User: The target is chorismate mutase from Streptomyces.

Target sequence: MSTTAATTATTTRATGTAHGTEPPAGQIDDGRGRIDALDEQIIALVRERMTVSAGIQRARIASGGRRVHLAREMEILARYRDELGRPGTTMAMTLLELSRGRA

Starting minibinder: SYAERIQALANQIIAVSKLMDAGAKDPKGEAATLKGVVAELEKDVPGYTDHQKRLKKFLANIAKIDIAELEEIIKAQQ

Predicted complex (target, then binder):
């Protein structure tokens, strides 16, 4: 029962809050677990993107095409910039460089 | 502006890429064009942010890949 919803002193952290309130430490640990799971998903998607990109490159080279197409890469940079700003452009440049197989 | 200058340099790289797709009929001239683009991208401009410098390096590296390909074409014609 939310018996002591009335807090006597001050804000949540500065006061001994009512017993119905979950401690901030548990919320932080839950958040970190969710971030770790998201990071695993992001890494898996990057690896999949690298695999798809490698397949496209092999098909292009096998048909006599060029290794790099800047016009396409500029479109990708613009998409990431539009969604995530300048840090998104930097992410996209890194993804494109990873896809070329160089470190 | 920075944005306009970068787009102009990127457009030169794209234009040479199209010439290369069409058979690189003047590979020495095409390589010379890209070398000029790289020289411009590699100029150290005081006041540019790290992001701006990163994008210049990204474009320069792409141009260098095309230059290397053109130089192999030139060598094969010797």
């Amino acid at each position: 029962m939310s018996t002591t919803a009335a807090t006597t002193a001050t804000t949540t952290r500065a006061t001994g809050t009512a017993h119905g309130t979950e401690p901030p430490a548990g919320q932080i640990d839950d958040g970190r677990g969710r971030i770790d799971a998201l990071d695993e998903q992001i890494i898996a998607l990057v690896r999949e993107r690298m695999t798809v990109s490698a397949g496209i490159q092999r098909a292009r080279i096998a048909s006599g095409g060029r290794r790099v197409h800047l016009a396409r890469e500029m479109e990708i940079l613009a998409r990431y910039r539009d969604e995530l700003g300048r840090p998104g452009t930097t992410m996209a440049m890194t993804l494109l460089e990873l896809s070329r197989g160089r470190a | 502006s920075y944005a306009e200058r970068i787009q102009a340099l990127a457009n030169q790289i794209i234009a040479v890429s199209k010439l290369m797709d069409a058979g690189a009929k003047d590979p020495k001239g095409e390589a010379a064009t890209l070398k000029g683009v790289v020289a411009e991208l590699e100029k150290d401009v005081p006041g540019y942010t790290d992001h701006q410098k990163r994008l210049k390096k990204f474009l320069a590296n792409i141009a260098k890949i095309d230059i290397a390909e053109l130089e192999e074409i030139i060598k094969a014609q010797q």

Expert: All structures and binding outcomes here come from computed models of the complex, not from measurements.

User: Would the binder swap Phe58Arg be expected to raise or lower binding?

Expert: Lower it, most likely, and by a lot. Phe58, on the binder's third helix, rests against the target's Leu77, Met93, Leu96 and Glu97. With arginine there, the binder has no reliable predicted placement. A charged side chain probably suits this largely nonpolar patch poorly. The starting sequence remains the working design.

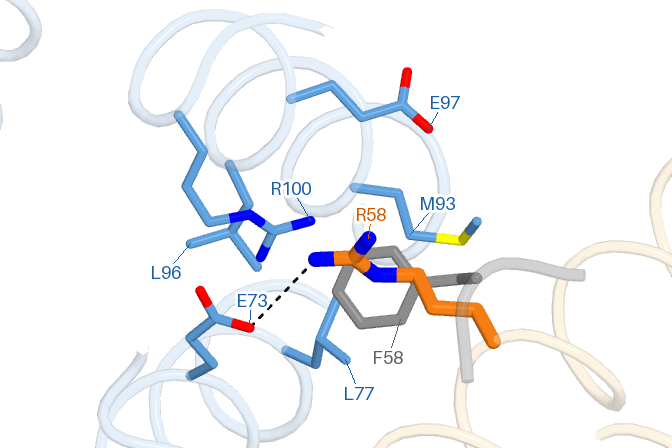
Phe58Arg near target Leu77, Met93, Leu96 and Glu97, with the old side chain gray, the new one orange and target residues blue. The close-ups each come from a single predicted structure, whose polar contacts are dashed; the text goes by what most predictions agree on, which may be fewer bonds.

User: With Phe58Leu, does the binder become less sticky toward the target?

Expert: Yes, it is predicted to be far less sticky, so Phe58 stays. Again the complex is too uncertain to read new contacts from. Leucine is nonpolar but smaller than phenylalanine and not flat, which suggests that greasiness alone is not enough beside target Leu77 and Met93.

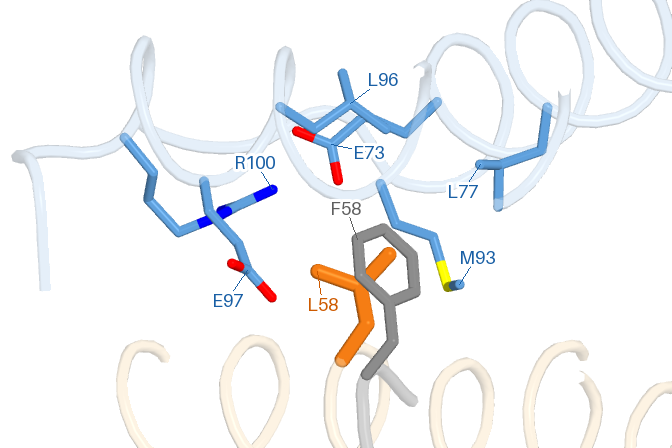
Phe58Leu beside target Leu77, Met93 and Leu96.

User: Does Ala10Met together with Met20Val tend to improve or spoil binding?

Expert: It tends to spoil it in the predictions, and neither swap is kept. Both sit on the binder's first helix, where Ala10 only grazes target Leu70 and Met74, and Met20 leans on target Arg66. Methionine might crowd the first site, or valine fall short at the second, but the variant has no dependable placement and the two effects cannot be separated.

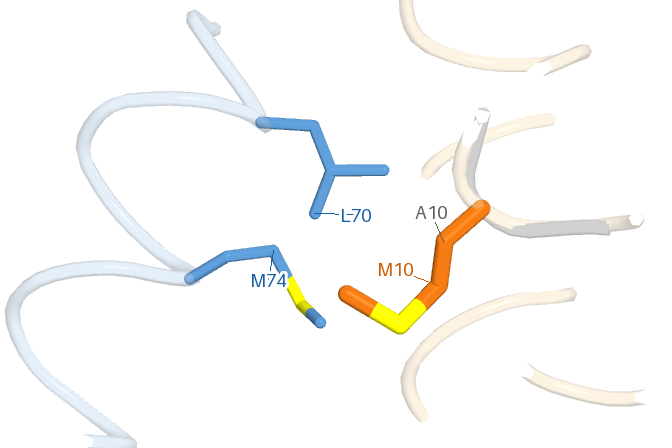
Ala10Met, overlaid on the earlier design's pose, near target Leu70 and Met74.

User: Compared with the working design, has binding improved with Leu55Val and Ile65Trp?

Expert: No, predicted binding has declined, and the pair is dropped. On the binder's third helix, Leu55 lightly brushes target Leu77 and Met93, while Ile65 sits against target Val68. One swap shortens a side chain and the other adds a bulky ring system. Without a trustworthy model of the new complex, either could be responsible.

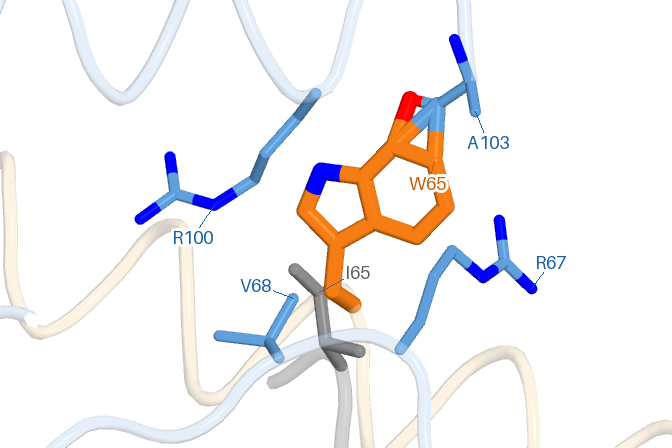
Ile65Trp with target Arg67, Val68 and Arg100.

User: Would Phe58Met be expected to raise or lower binding?

Expert: Lower it sharply, most likely, so the working design is unchanged. Methionine is long and nonpolar, yet no convincing bound arrangement emerges. Its flexible chain presumably cannot replace the broad, rigid face that the ring offers target Leu77, Met93 and Leu96.

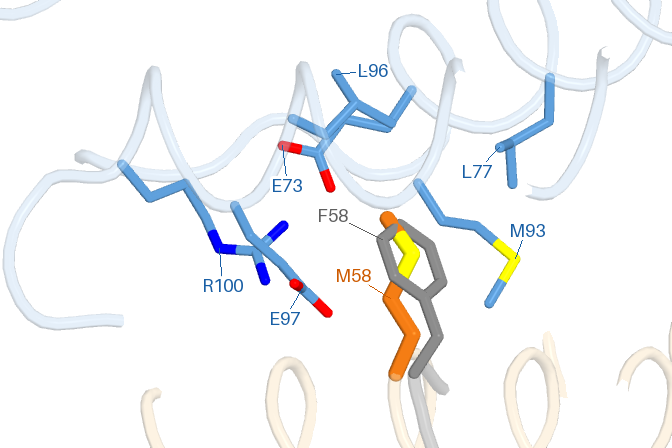
Phe58Met among target Leu77, Met93, Leu96 and Glu97.

User: Does Phe58Val make the binder less sticky?

Expert: Yes, much less sticky by prediction, and the swap is set aside. The binder's position on the target becomes uncertain. Valine is short and branches close to the backbone, so it probably cannot span the target surface that phenylalanine covers between Leu77 and Glu97.

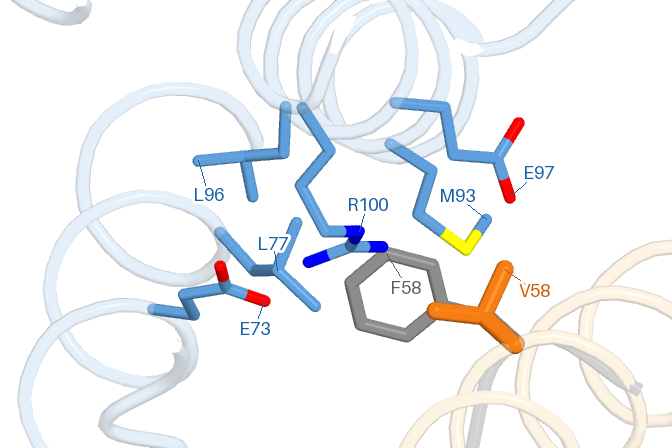
Phe58Val, overlaid on the earlier design's pose, with target Leu77, Met93 and Glu97.

User: Does Thr49Glu tend to improve or spoil binding?

Expert: It is predicted to spoil it badly, so Thr49 stays. This binder loop residue makes no consistent contact with the target, and the variant cannot be placed with confidence, so contacts do not explain the loss. An effect of the new charge or of altered loop shape is possible.

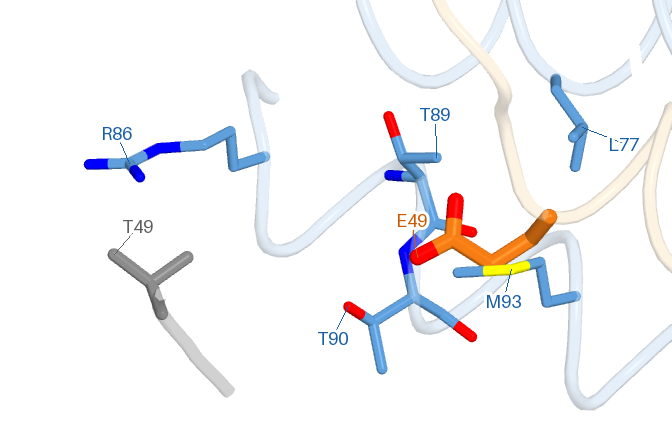
Thr49Glu, overlaid on the earlier design's pose, with target Arg86, Thr89 and Thr90.

User: Against the working design, has the Glu69Leu version improved binding?

Expert: No, modelled binding is on a par, and the swap is not carried forward. Glu69, on the binder's third helix, forms a salt bridge with target Arg66, which leucine hardly reaches. Elsewhere, binder His51 gains a hydrogen bond to target Thr90. The bridge may be dispensable because binder Asp21 and Asp66 also pair with that arginine.

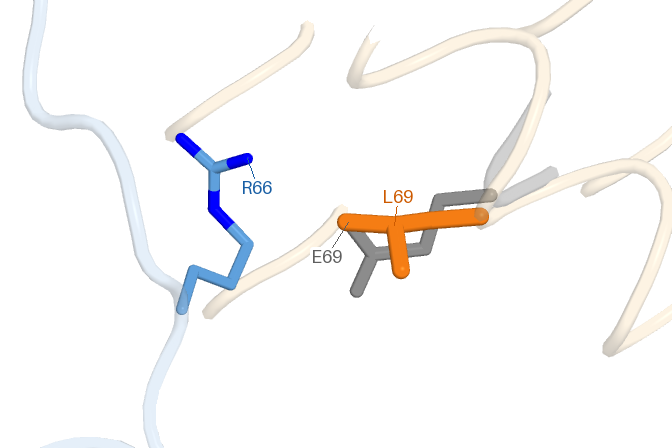
Glu69Leu next to target Arg66.

User: Would Leu55Phe be expected to raise or lower binding?

Expert: Raise it, most likely, and by a wide margin. Where leucine only skims target Leu77 and Met93, phenylalanine settles against both and reaches Met74. Binder Asp21 also gains a hydrogen bond to target His69, and binder Phe58 now meets target Glu73. The ring may help this version of the binder seat more snugly on the nonpolar patch. This becomes the working design.

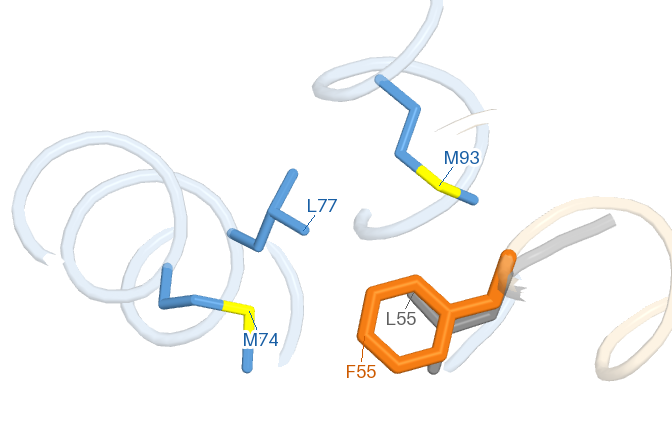
Leu55Phe with target Met74, Leu77 and Met93.

User: With Leu59Phe and Glu69Phe, does the binder become less sticky?

Expert: Yes, far less sticky in the models, so both are discarded. At third-helix position 59, the ring keeps leucine's contact with target Leu70 and adds Met74. Phe69 merely lies against target Arg66, giving up glutamate's salt bridge there, its packing against target Arg67 and its hydrogen bond to that residue's backbone.

Binder Phe55 also trades target Met74 for Thr89, and the last round's new contacts with target His69 and Glu73 disappear. The added bulk may shift the binder, though neither swap can be blamed alone.

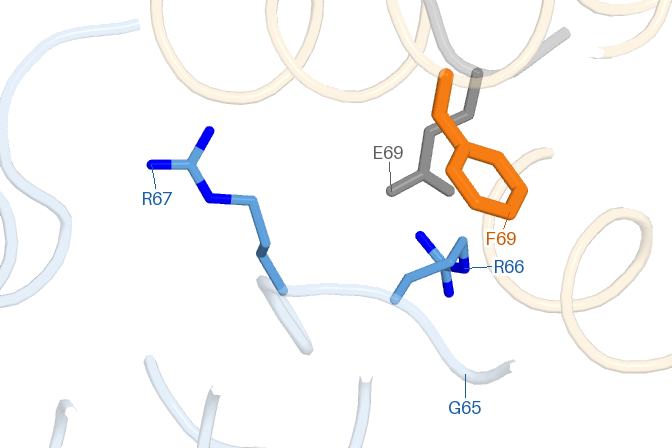
Glu69Phe beside target Gly65, Arg66 and Arg67.

User: Does Ser17Glu with His51Glu tend to improve or spoil binding?

Expert: It tends to improve predicted binding, and both swaps join the working design. Ser17, on the binder's first helix, hydrogen-bonds to target Arg66. Glu17 keeps the bond made by its own backbone, forms a salt bridge with that arginine, nestles against target Arg66, His69 and Leu70, and hydrogen-bonds to the backbone of Leu70. On the third helix, His51 rests on target Arg86, whereas Glu51 scarcely meets it.

Binder Asp66 and Glu69 lose their bridges to target Arg66, and binder Asp21 loses its bond to target His69. The reach and charge of Glu17 plausibly compensate, but this round does not isolate either swap.

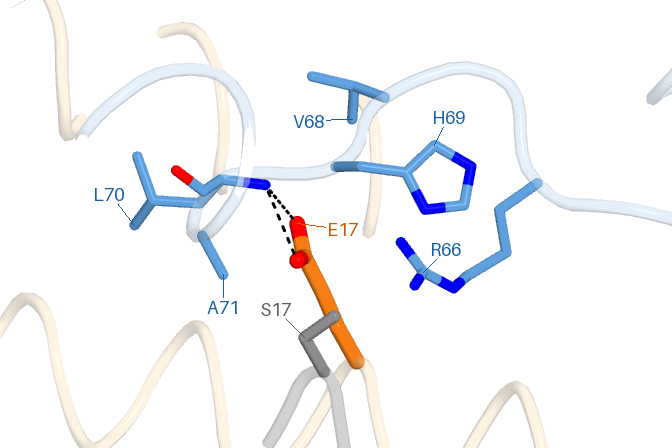
Ser17Glu with target Arg66, His69 and Leu70.

User: Compared with this working design, has Phe55Val improved binding?

Expert: No, computed binding is about level, and Phe55 stays. Valine holds on to target Met93 but loses Met74 and Leu77. The contacts do not explain why that costs so little after the large gain over leucine. Perhaps the design carrying Glu17 and Glu51 depends less on this position.

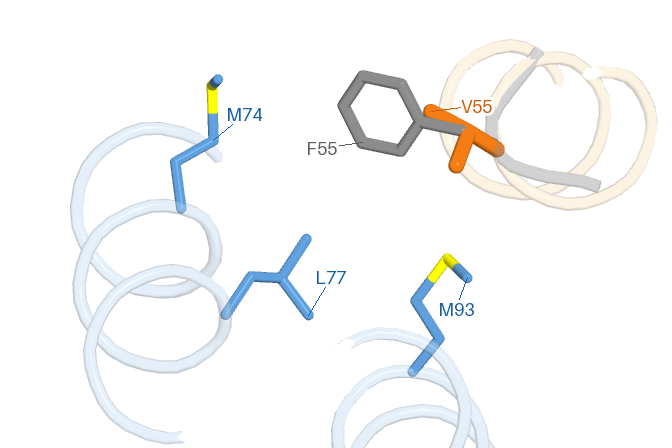
Phe55Val near target Met74, Leu77 and Met93.

User: Would Glu17Asn plus Met20Tyr be expected to raise or lower binding?

Expert: Lower it greatly, most likely, so neither is adopted. Asn17 still touches target His69 and bonds to the backbone of Leu70, but loses hold of Arg66. Tyr20 lies against that arginine as methionine does. Binder Asp21 loses its salt bridge to target Arg66, while binder Glu69 regains one and lets go of the target's Arg67 backbone. A shorter, neutral residue at 17 could account for the drop, although tyrosine may contribute.

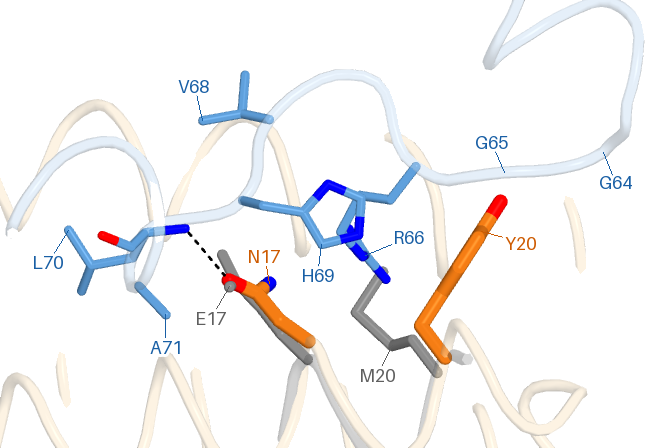
Glu17Asn and Met20Tyr with target Arg66, His69 and Leu70.

User: In the present working design, does Phe58Leu make the binder less sticky?

Expert: Yes, it is again expected to be far less sticky, and it is not kept. This time the new contacts can be read: leucine retains target Met93 but loses Glu73, Leu77, Leu96 and Glu97. That supports the idea that this site needs the breadth of the ring.

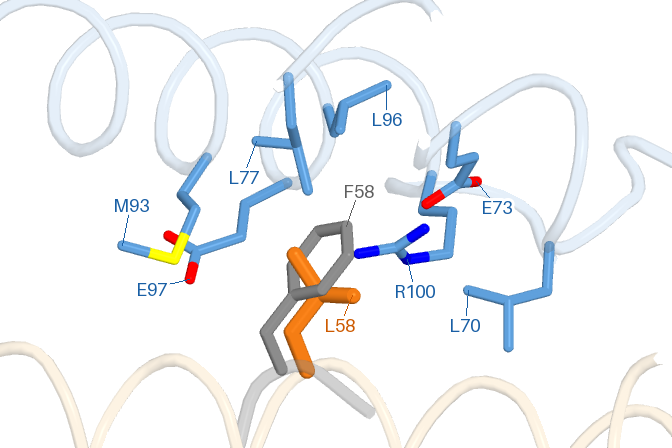
Phe58Leu with target Glu73, Leu77, Met93, Leu96 and Glu97.

User: Does Glu17His tend to improve or spoil binding?

Expert: It spoils it severely in the predictions, so Glu17 remains. Histidine hydrogen-bonds to target Arg66 and touches both it and Leu70. Gone are the salt bridge, the hydrogen bonds involving backbone atoms and the contact with target His69, and binder Ile62 comes away from target Leu70. As a lone swap, this shows that position 17 matters in the models, probably through glutamate's negative charge and slender reach.

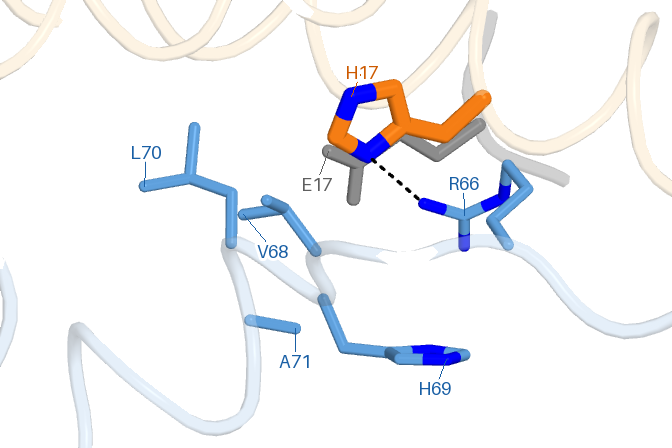
Glu17His beside target Arg66, His69 and Leu70.

User: Has the Phe55Ile version improved binding over the working design?

Expert: No, predicted binding is much the same, and the working design stands. Like valine, isoleucine keeps only target Met93 among the ring's partners, while binder Ala10 now meets target Met74. At this stage, smaller branched nonpolar residues seem to serve about as well as the ring.

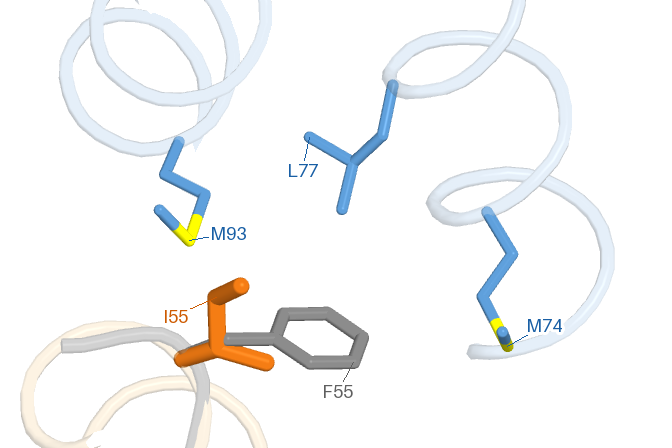
Phe55Ile with target Met74, Leu77 and Met93.

User: Would Phe58Lys be expected to raise or lower binding?

Expert: Lower it steeply, most likely, so Phe58 is retained. Lysine forms a salt bridge with target Glu73 and still touches Met93, and binder Arg54 gains a hydrogen bond to target Thr94. However, the packing against target Leu77, Leu96 and Glu97 is lost. The new polar contacts apparently cannot repay the loss of the ring.

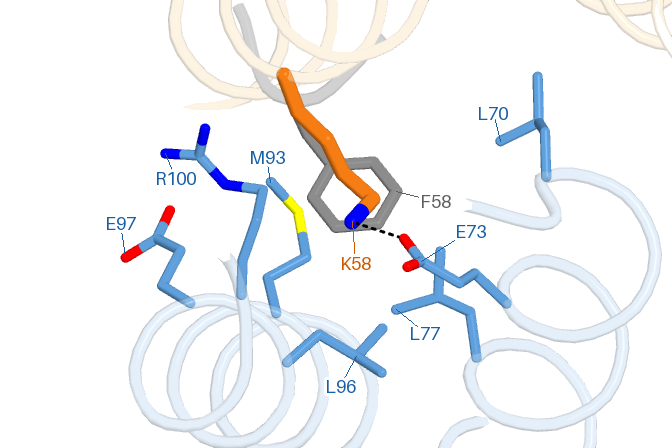
Phe58Lys near target Glu73, Leu77, Met93 and Glu97.

User: With Phe58Pro, does the binder become less sticky?

Expert: Yes, far less sticky by prediction, and the swap is rejected. No credible placement is available to compare with the ring's contacts. Proline offers little reach toward target Leu77 and Met93, and it lacks the backbone hydrogen that helices use for bonding, so it may also distort the binder's third helix.

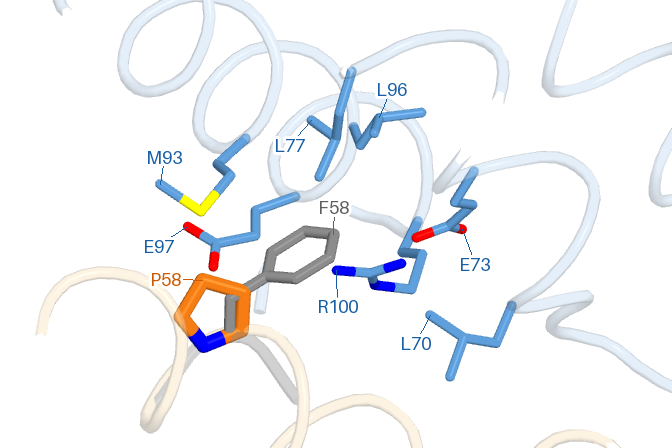
Phe58Pro, overlaid on the earlier design's pose, with target Leu77, Met93 and Leu96.

User: Does Ile14Val tend to improve or spoil binding?

Expert: It seems to do neither in the models, so Ile14 stays. This first-helix residue lies against target Leu70 and Ala71. Valine, one carbon smaller, keeps Leu70 and loses Ala71, which suggests that the latter contact contributes little.

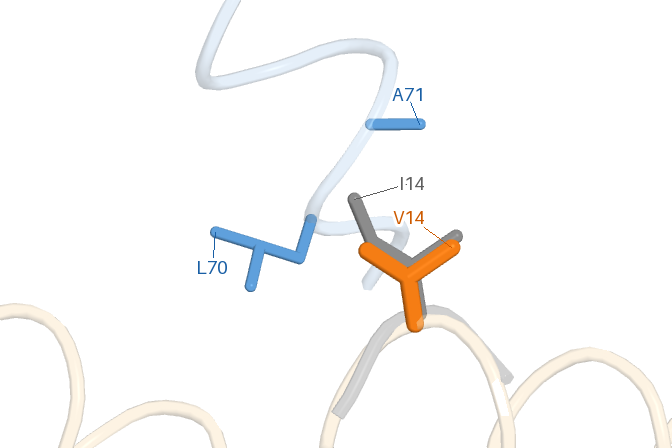
Ile14Val next to target Leu70 and Ala71.

User: Which design comes out best overall?

Expert: The one carrying Ser17Glu, His51Glu and Leu55Phe. It is predicted to bind far better than the start, with a confidently modelled interface.

Final sequence: SYAERIQALANQIIAVEKLMDAGAKDPKGEAATLKGVVAELEKDVPGYTDEQKRFKKFLANIAKIDIAELEEIIKAQQ

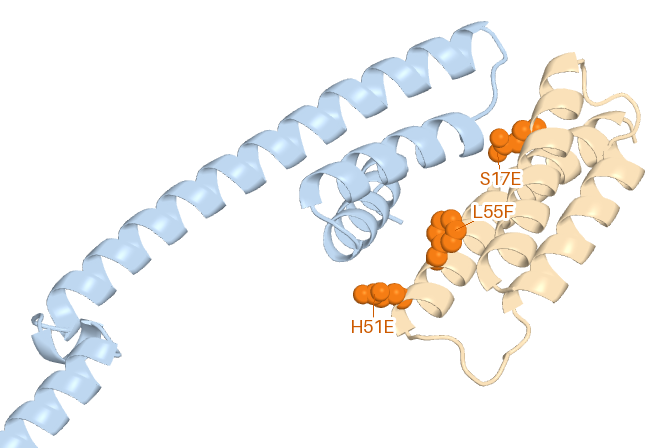
The whole final complex, with the target pale blue, the binder pale orange and the side chains changed by Ser17Glu, His51Glu and Leu55Phe as orange spheres.

User: What does this target want from a binder?

Expert: The predictions favor phenylalanine at binder position 58, spread over target Leu77, Met93 and Leu96 and reaching Glu73 and Glu97. Beside it, position 55 takes a nonpolar side chain with more latitude: phenylalanine far outdoes leucine in the starting design, yet valine and isoleucine roughly match it once Glu17 and Glu51 are present.

At the target's loop, they favor glutamate at binder position 17, where it can pair with target Arg66 and reach the backbone of Leu70. Binder Met20 and Asp21 also engage that arginine, and binder Arg54 pairs with target Glu97. The binder's nonpolar Ile13, Ile14, Leu59, Ile62 and Ile65 cover the target around Val68 and Leu70, with valine tolerated at 14. The separate value of binder Glu51 is unknown.

The predictions argue against smaller, flexible, charged or helix-breaking replacements at binder position 58, histidine at 17 and glutamate at loop position 49. Added bulk at 10, 20, 59, 65 or 69 and asparagine at 17 also fare poorly, though each appears only in a paired swap, so those warnings are less certain.